The target was a HEAT repeat domain-containing protein from Chloroflexota.

Target sequence: MDLRGNVVDNRKKILAYLLTRLNDRDPQVRLKSIQELADLGDPEALDPLERVFRTDTEESVRNAALAAGRAIFVKQLKTR

Starting nanobody, numbered sequentially along the chain: QVQLVESGGGLVQPGGSLRLSCAASGFTIDAYIMGWYRQAPGKQRELVARFLGETTLYYADSVKGRFTISGDNAKNTVYLQMNSLKPEDTAVYYCNAEPFFPRSGGPLNNYWGQGTQVTVSS

Predicted complex (target, then binder):
């Protein structure tokens, strides 16, 4: 892989895809996206995850968004 | 409505131990950065410890190895275990809750307890 730009561009596309899937009608799709956002660790997910935590209809999805938000926040502090 | 109620303060001899409690209502403690601050007479309030969920974020250098912050989600209560207490630990101890999400942040969303007095004296 000779292009650092290609790696960064793919991560941006992955992030955008996962953020879009937070609006999926299927709560299982939203849950999977939340876990993958936590794994990705990008702090740009914090605002969307807060929205999910406060407004999602499913308690399990709200709890997952909170946990993912905590994980991303803690990870951000460790990389500063 | 949010409420934080500290308890467990008192008079203890140097080398002794105390466990402070902070019972929270109106929110769940795992949704906030929970912290302990202290203020000695004539001094500025200082941060002692912070934690989020199950992760400790901070201890002041003066308390490392002696104090432990922890939480019990079932009781919605945060603790500060204080061991090997010294006269310089004498202060009013305050519990604090601060949001960690960006849009919930800011001074208007920080919550404080009324404080509990800890006195370490011979």
């Amino acid at each position: 892989m000779d292009l650092r730009g290609n790696v960064v561009d793919n991560r941006k596309k992955i992030l955008a895809y996962l953020l879009t899937r937070l609006n999926d009608r299927d709560p299982q799709v939203r849950l999977k996206s939340i876990q993958e956002l936590a794994d990705l660790g990008d702090p740009e997910a914090l605002d969307p995850l807060e929205r999910v935590f406060r407004t999602d209809t499913e308690e399990s999805v709200r709890n997952a968004a909170l946990a993912a938000g905590r994980a991303i926040f803690v990870k951000q502090l460790k990389t500063r | 409505q949010v409420q934080l109620v500290e308890s467990g303060g008192g008079l203890v001899q140097p080398g002794g131990s105390l466990r402070l409690s902070c019972a929270a209502s109106g929110f769940t403690i795992d949704a906030y950065i929970m912290g302990w601050y202290r203020q000695a007479p004539g001094k500025q309030r200082e941060l002692v410890a912070r934690f989020l969920g199950e992760t400790t974020l901070y201890y002041a250098d003066s308390v490392k190895g002696r104090f432990t912050i922890s939480g019990d989600n079932a009781k919605n209560t945060v603790y500060l275990q204080m061991n090997s207490l010294k006269p310089e630990d004498t202060a009013v101890y305050y519990c604090n809750a601060e949001p960690f999400f960006p849009r919930s942040g800011g001074p208007l969303n920080n919550y404080w307890g009324q404080g509990t007095q800890v006195t370490v004296s011979s």

All structures and binding outcomes described here were computational predictions, and none was measured.

The first mutant changed the nanobody's glycine 53 to phenylalanine, phenylalanine 100 to tryptophan and serine 104 to aspartate. In the starting design, our initial reference, Gly53 in CDR2 grazed the target's Arg70. In CDR3, Phe100 packed against target residues Leu66, Gly69, Arg70 and Phe73, while Ser104 hydrogen-bonded to Glu50 and Arg54. The mutant ranked far worse and could not be docked with confidence. Crowding by the larger rings or repulsion between Asp104 and the target's Glu50 could each have contributed.

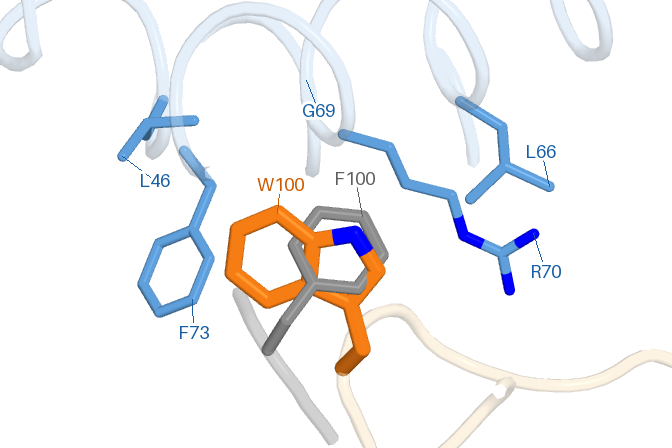
Phenylalanine 100 to tryptophan beside target Leu66, Gly69, Arg70 and Phe73, with the old side chain gray, the new one orange and the target blue. In every panel, a dashed line is a polar contact in that particular model; the text goes by what most predictions agree on, which may be fewer bonds.

Next came leucine 52 to tyrosine, at a CDR2 position that rested on the target's Arg70 and Phe73. The predicted effect was strongly negative, and no reliable pose emerged. A long, rigid phenol probably did not fit the space leucine had filled.

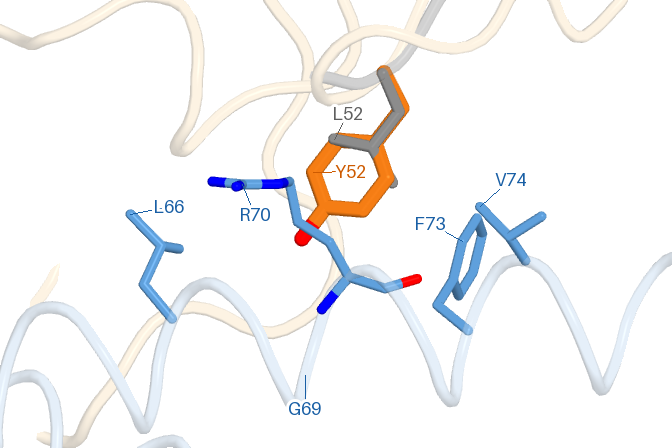
Leucine 52 to tyrosine, overlaid on the reference pose, near target Arg70 and Phe73.

Alanine 31 to valine was combined with phenylalanine 100 to leucine and phenylalanine 101 to arginine. Ala31 in CDR1 touched the target's Phe53 and Leu66, Phe100 covered the patch around Gly69, and Phe101 lay against Leu46, Leu49, Glu50, Leu66 and Gly69. This mutant scored far below the reference and had no dependable pose. Losing both rings and putting a charge among leucines seemed a likely cause, although Val31 may have shared the blame.

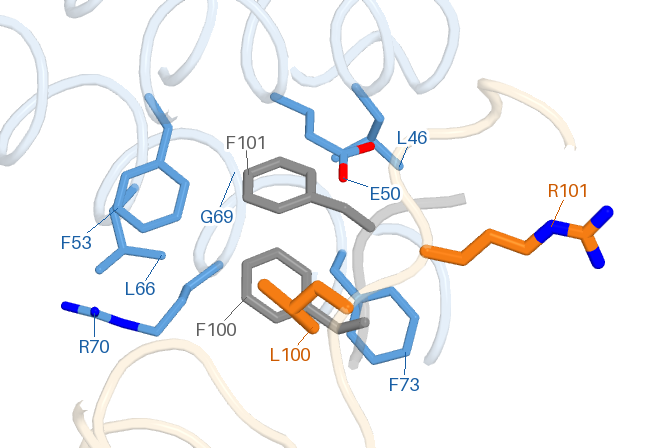
Phenylalanine 101 to arginine and phenylalanine 100 to leucine, overlaid on the reference pose, with target Leu46, Leu66 and Phe73.

Aspartate 30 to serine altered a CDR1 residue that held the target's Arg70 through a salt bridge and a backbone hydrogen bond. The ranking was essentially unchanged, so the reference stayed. Ser30 kept the backbone bond without the salt bridge, suggesting that the charge pair added little.

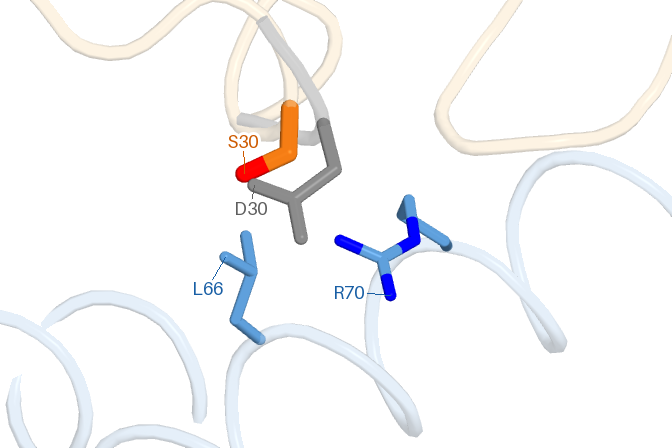
Aspartate 30 to serine, with target Leu66 and Arg70.

Leucine 52 to isoleucine moved the branch point of the side chain lying on the target's Arg70 and Phe73. This was predicted to destabilize the complex. Ile52 touched the same residues, so the contacts did not explain the loss. Taken with the tyrosine result, it pointed to a site sensitive to shape.

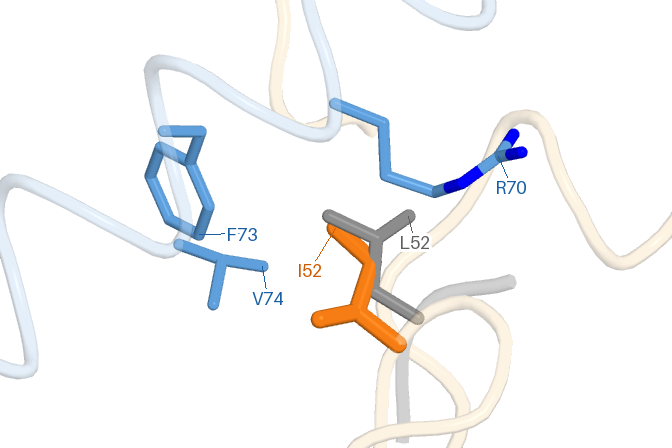
Leucine 52 to isoleucine, with target Arg70, Phe73 and Val74.

Another mutant joined aspartate 30 to glutamate, isoleucine 33 to alanine and arginine 103 to glycine. The original residues contacted the target's Arg70, Phe73 and Asp47, respectively. It scored level with the reference and was not kept. Glu30 left Arg70 for Leu66, Ala33 still reached Phe73, and Gly103 made a backbone hydrogen bond to Glu50. The nanobody's Glu98 gained contact with Phe73, while Ala31 and Phe100 let go of Leu66, and Leu57 of Leu77. Gains and losses may have cancelled.

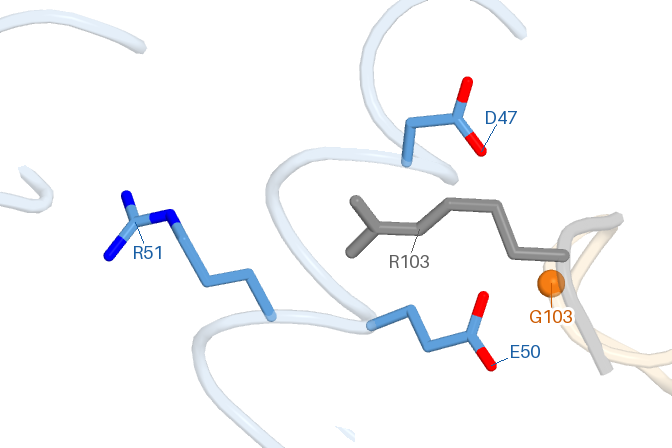
Arginine 103 to glycine, with target Asp47, Glu50 and Arg51.

Arginine 103 to histidine then changed the CDR3 side chain resting on the target's Asp47. The predicted effect was neutral, and Arg103 was retained. His103 only brushed Asp47, Glu50 and Arg54, which suggested that the arginine's packing mattered little.

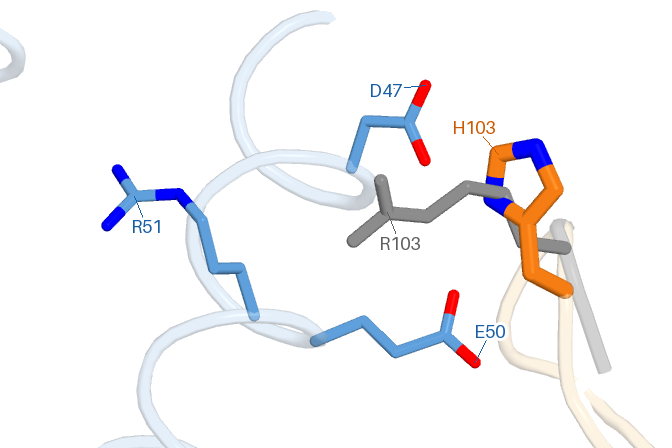
Arginine 103 to histidine, with target Asp47, Glu50 and Arg51.

Threonine 55 to arginine, leucine 57 to methionine and phenylalanine 101 to isoleucine were tried together. In CDR2, Thr55 skimmed the target's Val74 and Leu57 lay on Leu77, while Phe101 sat between Leu46 and Leu66. The combination ranked much worse, with no trustworthy placement. Isoleucine may have been too small to replace the ring, but the CDR2 mutations could also have been responsible.

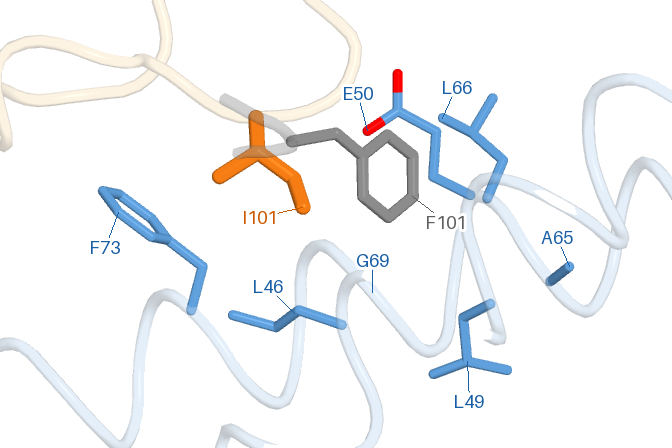
Phenylalanine 101 to isoleucine, with target Leu46, Leu49, Glu50 and Leu66.

The next mutant carried isoleucine 33 to valine, phenylalanine 100 to serine and serine 104 to threonine. Ile33 and Phe100 shared the target's Phe73, Phe100 also touched Leu66, Gly69 and Arg70, and Ser104 bonded to Glu50 and Arg54. A large destabilization of the complex was predicted. The nanobody shifted: Val33 reached Phe73 and Leu77, Ser100 kept only Phe73, and Thr104 merely grazed Arg54. Its Phe101 moved onto Arg70 and Pro102 onto Glu50, while Asp30 lost its salt bridge, Ala31 left Leu66 and Leu52 left Arg70. Removing the ring at 100 plausibly unseated the loop, though that change was not isolated.

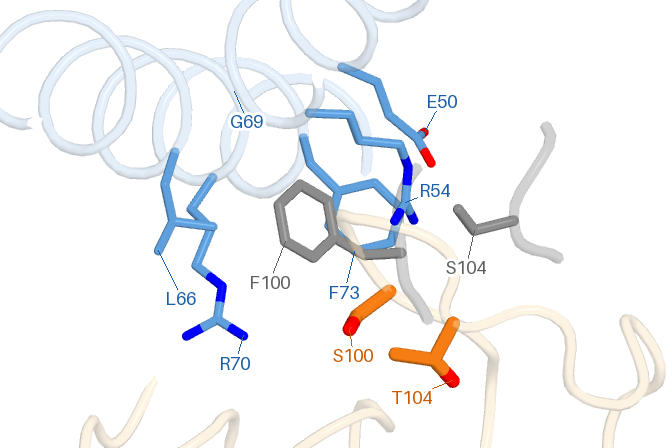
Phenylalanine 100 to serine and serine 104 to threonine, with target Glu50, Arg54, Leu66 and Phe73.

Threonine 55 to methionine accompanied arginine 103 to tyrosine and serine 104 to aspartate. The old residues lay by the target's Val74, Asp47, and Glu50 and Arg54, respectively. The mutant scored far below the reference. Met55 packed on Val74 and Tyr103 on Glu50, but Asp104 lost the serine's hydrogen bonds and sat close to Asp47. Repulsion at this acidic patch probably outweighed the added packing.

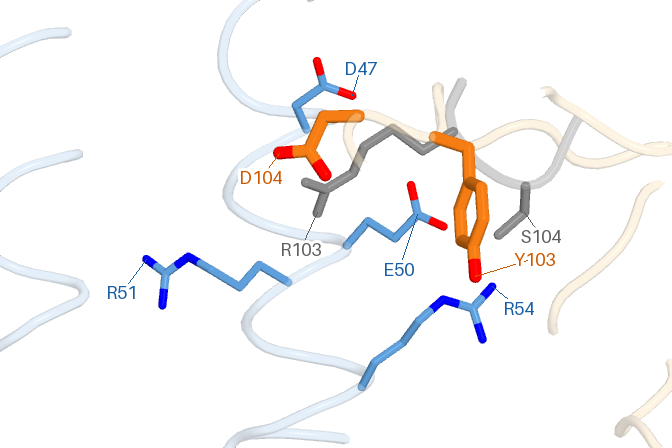
Arginine 103 to tyrosine and serine 104 to aspartate, with target Asp47, Glu50 and Arg54.

Within CDR3, phenylalanine 100 to serine, phenylalanine 101 to asparagine and proline 102 to alanine were made at once. The rings covered target residues from Leu46 to Phe73, and Pro102 touched Leu46 and Asp47. The predicted effect was severely negative, and the nanobody found no convincing pose. Small polar side chains presumably could not bury this largely hydrophobic surface.

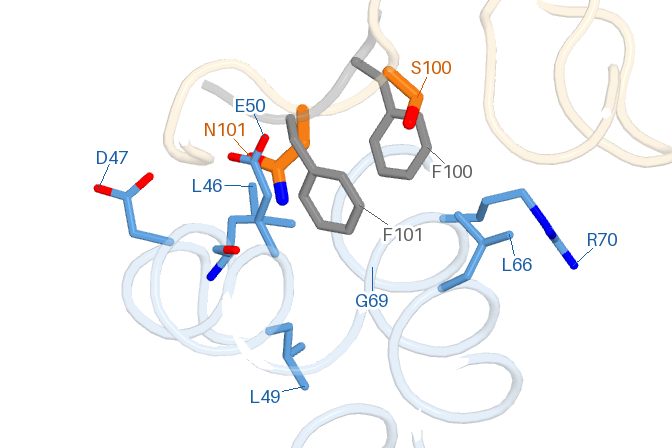
Phenylalanine 101 to asparagine and phenylalanine 100 to serine, overlaid on the reference pose, with target Leu46, Leu66 and Arg70.

Alanine 31 to serine was combined with proline 99 to serine and glycine 105 to serine. Ala31 touched the target's Phe53 and Leu66, whereas the two CDR3 residues made no lasting contact. This mutant ranked better and became the reference, carrying all three serines forward. Ser31 kept the same partners, and Ser99 and Ser105 stayed off the target. The nanobody's Arg103 gained a backbone hydrogen bond to Asp47, while Phe101 lost Leu49 and Gly69. A subtle reshaping of CDR3 may have helped, but the contacts gave no clear explanation, and no single serine could be credited.

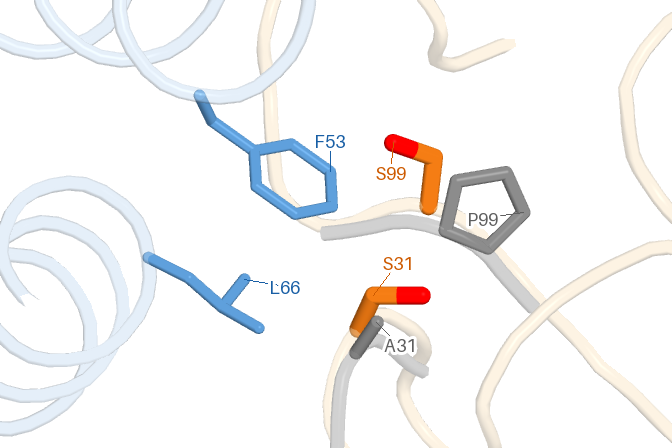
Alanine 31 to serine and proline 99 to serine, with target Phe53 and Leu66.

On that background, leucine 57 to proline replaced the side chain lying on the target's Leu77. It ranked far worse. Pro57 made no steady contact, Ser31 left Phe53 and Leu66, and Asp30 lost its salt bridge. Nanobody Tyr32 and Ile33 engaged Arg70, and Phe101 regained Leu49. Since the Leu77 contact had been lost earlier without net cost, proline may have done its damage by distorting the CDR2 backbone.

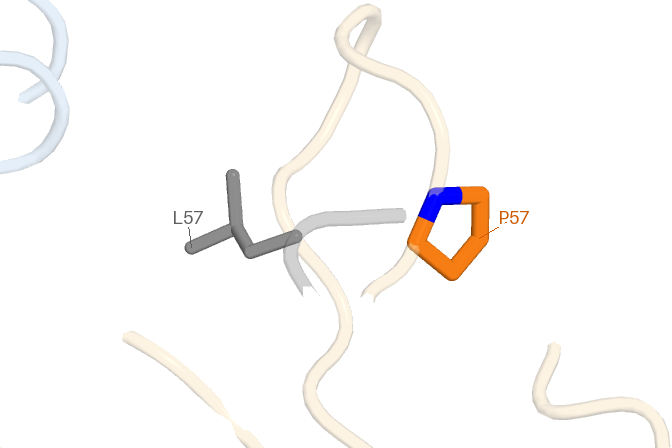
Leucine 57 to proline, with the old nanobody overlaid on the new pose and no target residue close enough to draw.

Leucine 52 to aspartate came with phenylalanine 100 to methionine and proline 102 to threonine. Leu52 and Phe100 both packed on the target's Arg70 and Phe73, and Pro102 on Leu46. These mutations were predicted to destabilize the complex greatly, and the pose was uncertain. Although aspartate might have paired with Arg70, losing the close nonpolar fit around Phe73 likely mattered more.

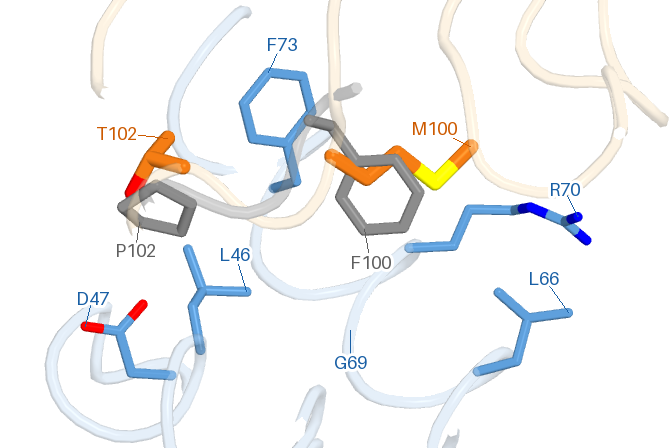
Phenylalanine 100 to methionine and proline 102 to threonine, with target Leu46, Arg70 and Phe73.

Serine 104 to arginine put a positive charge where a hydroxyl had bonded to the target's Glu50. The mutant scored far below the reference. Arg104 found no stable partner, and neighbouring Arg103 lost its backbone bond to Asp47. Opposite charge was apparently no substitute for a short, well-placed hydrogen bond.

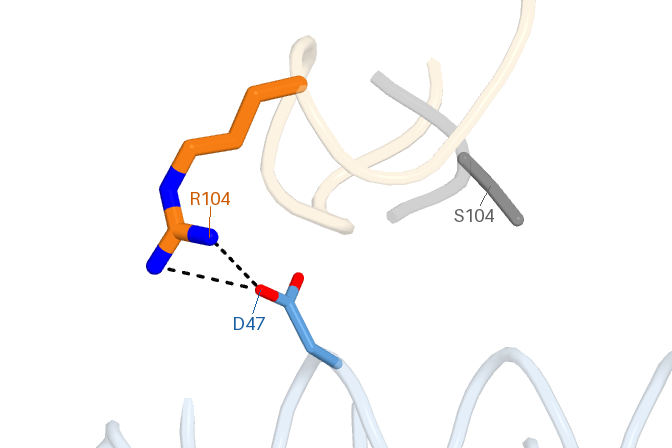
Serine 104 to arginine near target Asp47, with the old nanobody overlaid on the new pose.

Aspartate 30 to asparagine, phenylalanine 100 to arginine and arginine 103 to threonine followed. Asp30 and Arg103 formed salt bridges with the target's Arg70 and Asp47, respectively, and Phe100 lay beside Arg70. The predicted effect was strongly negative, with no credible pose. Positions 30 and 103 had tolerated other changes, so suspicion fell on Arg100, which would bring a like charge toward Arg70.

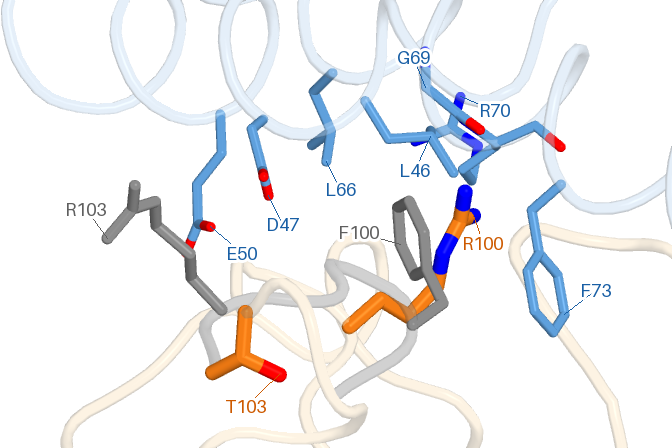
Phenylalanine 100 to arginine and arginine 103 to threonine, overlaid on the reference pose, with target Asp47, Arg70 and Phe73.

A further mutant combined aspartate 30 to glutamine, phenylalanine 101 to isoleucine and serine 104 to arginine. Asp30 paired with the target's Arg70, Phe101 touched Leu46, Glu50 and Leu66, and Ser104 bonded to Glu50. It ranked much worse and could not be placed reliably. Arg104 had been very costly alone, so little could be learned about the other mutations.

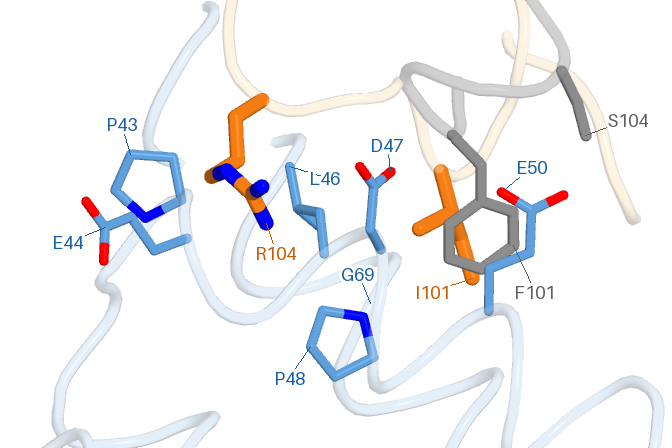
Phenylalanine 101 to isoleucine and serine 104 to arginine, with target Leu46, Asp47 and Glu50.

Serine 31 to threonine added a methyl group to the residue facing the target's Phe53 and Leu66. This scored below the reference. Thr31 kept only Leu66, perhaps because a branched side chain sat awkwardly there, as valine might have earlier.

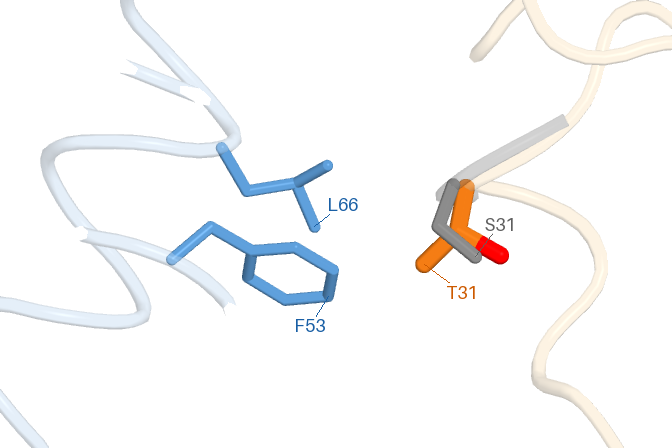
Serine 31 to threonine, with target Phe53 and Leu66.

Phenylalanine 101 to tryptophan enlarged the ring lying against the target's Leu46, Glu50 and Leu66. It was predicted to stabilize the complex and became the reference. Trp101 kept those partners, recovered Leu49 and Gly69, and reached Phe53, although Arg103 lost its backbone bond to Asp47. The broader indole probably filled the hydrophobic space between the target's helices more completely.

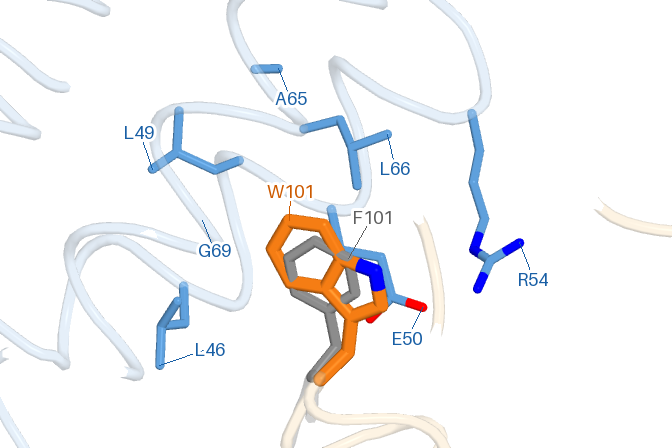
Phenylalanine 101 to tryptophan, with target Leu46, Leu49, Glu50, Leu66 and Gly69.

That mutant was the best overall, ranking far better than the start with a confidently predicted interface. It carried alanine 31 to serine, proline 99 to serine, phenylalanine 101 to tryptophan and glycine 105 to serine.

Final nanobody: QVQLVESGGGLVQPGGSLRLSCAASGFTIDSYIMGWYRQAPGKQRELVARFLGETTLYYADSVKGRFTISGDNAKNTVYLQMNSLKPEDTAVYYCNAESFWPRSSGPLNNYWGQGTQVTVSS

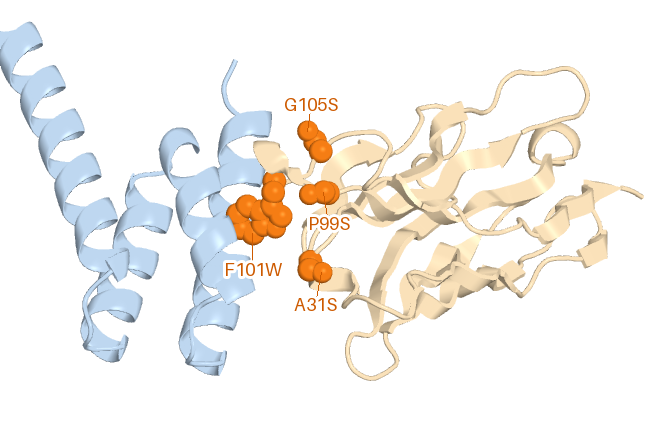
The final complex, with the target pale blue, the nanobody pale orange and the side chains that differ from the start as orange spheres.

The predictions favored adjacent CDR3 aromatics on the target's helical face: tryptophan at 101 among Leu46, Leu49, Phe53 and Leu66, and phenylalanine at 100 against Gly69, Arg70 and Phe73. Every replacement of Phe100 ranked far worse, though always alongside other mutations. They also favored leucine at nanobody position 52 against the target's Arg70 and Phe73, a small unbranched residue at 31 by Leu66, and serine at 104 to hydrogen-bond with Glu50. Serines at 99 and 105 were favored only as a set with Ser31, and the charges at 30 and 103 appeared less important than the packing. The models argued against smaller or polar residues in place of the aromatics, tyrosine or isoleucine at 52, proline at 57, and either charge at 104.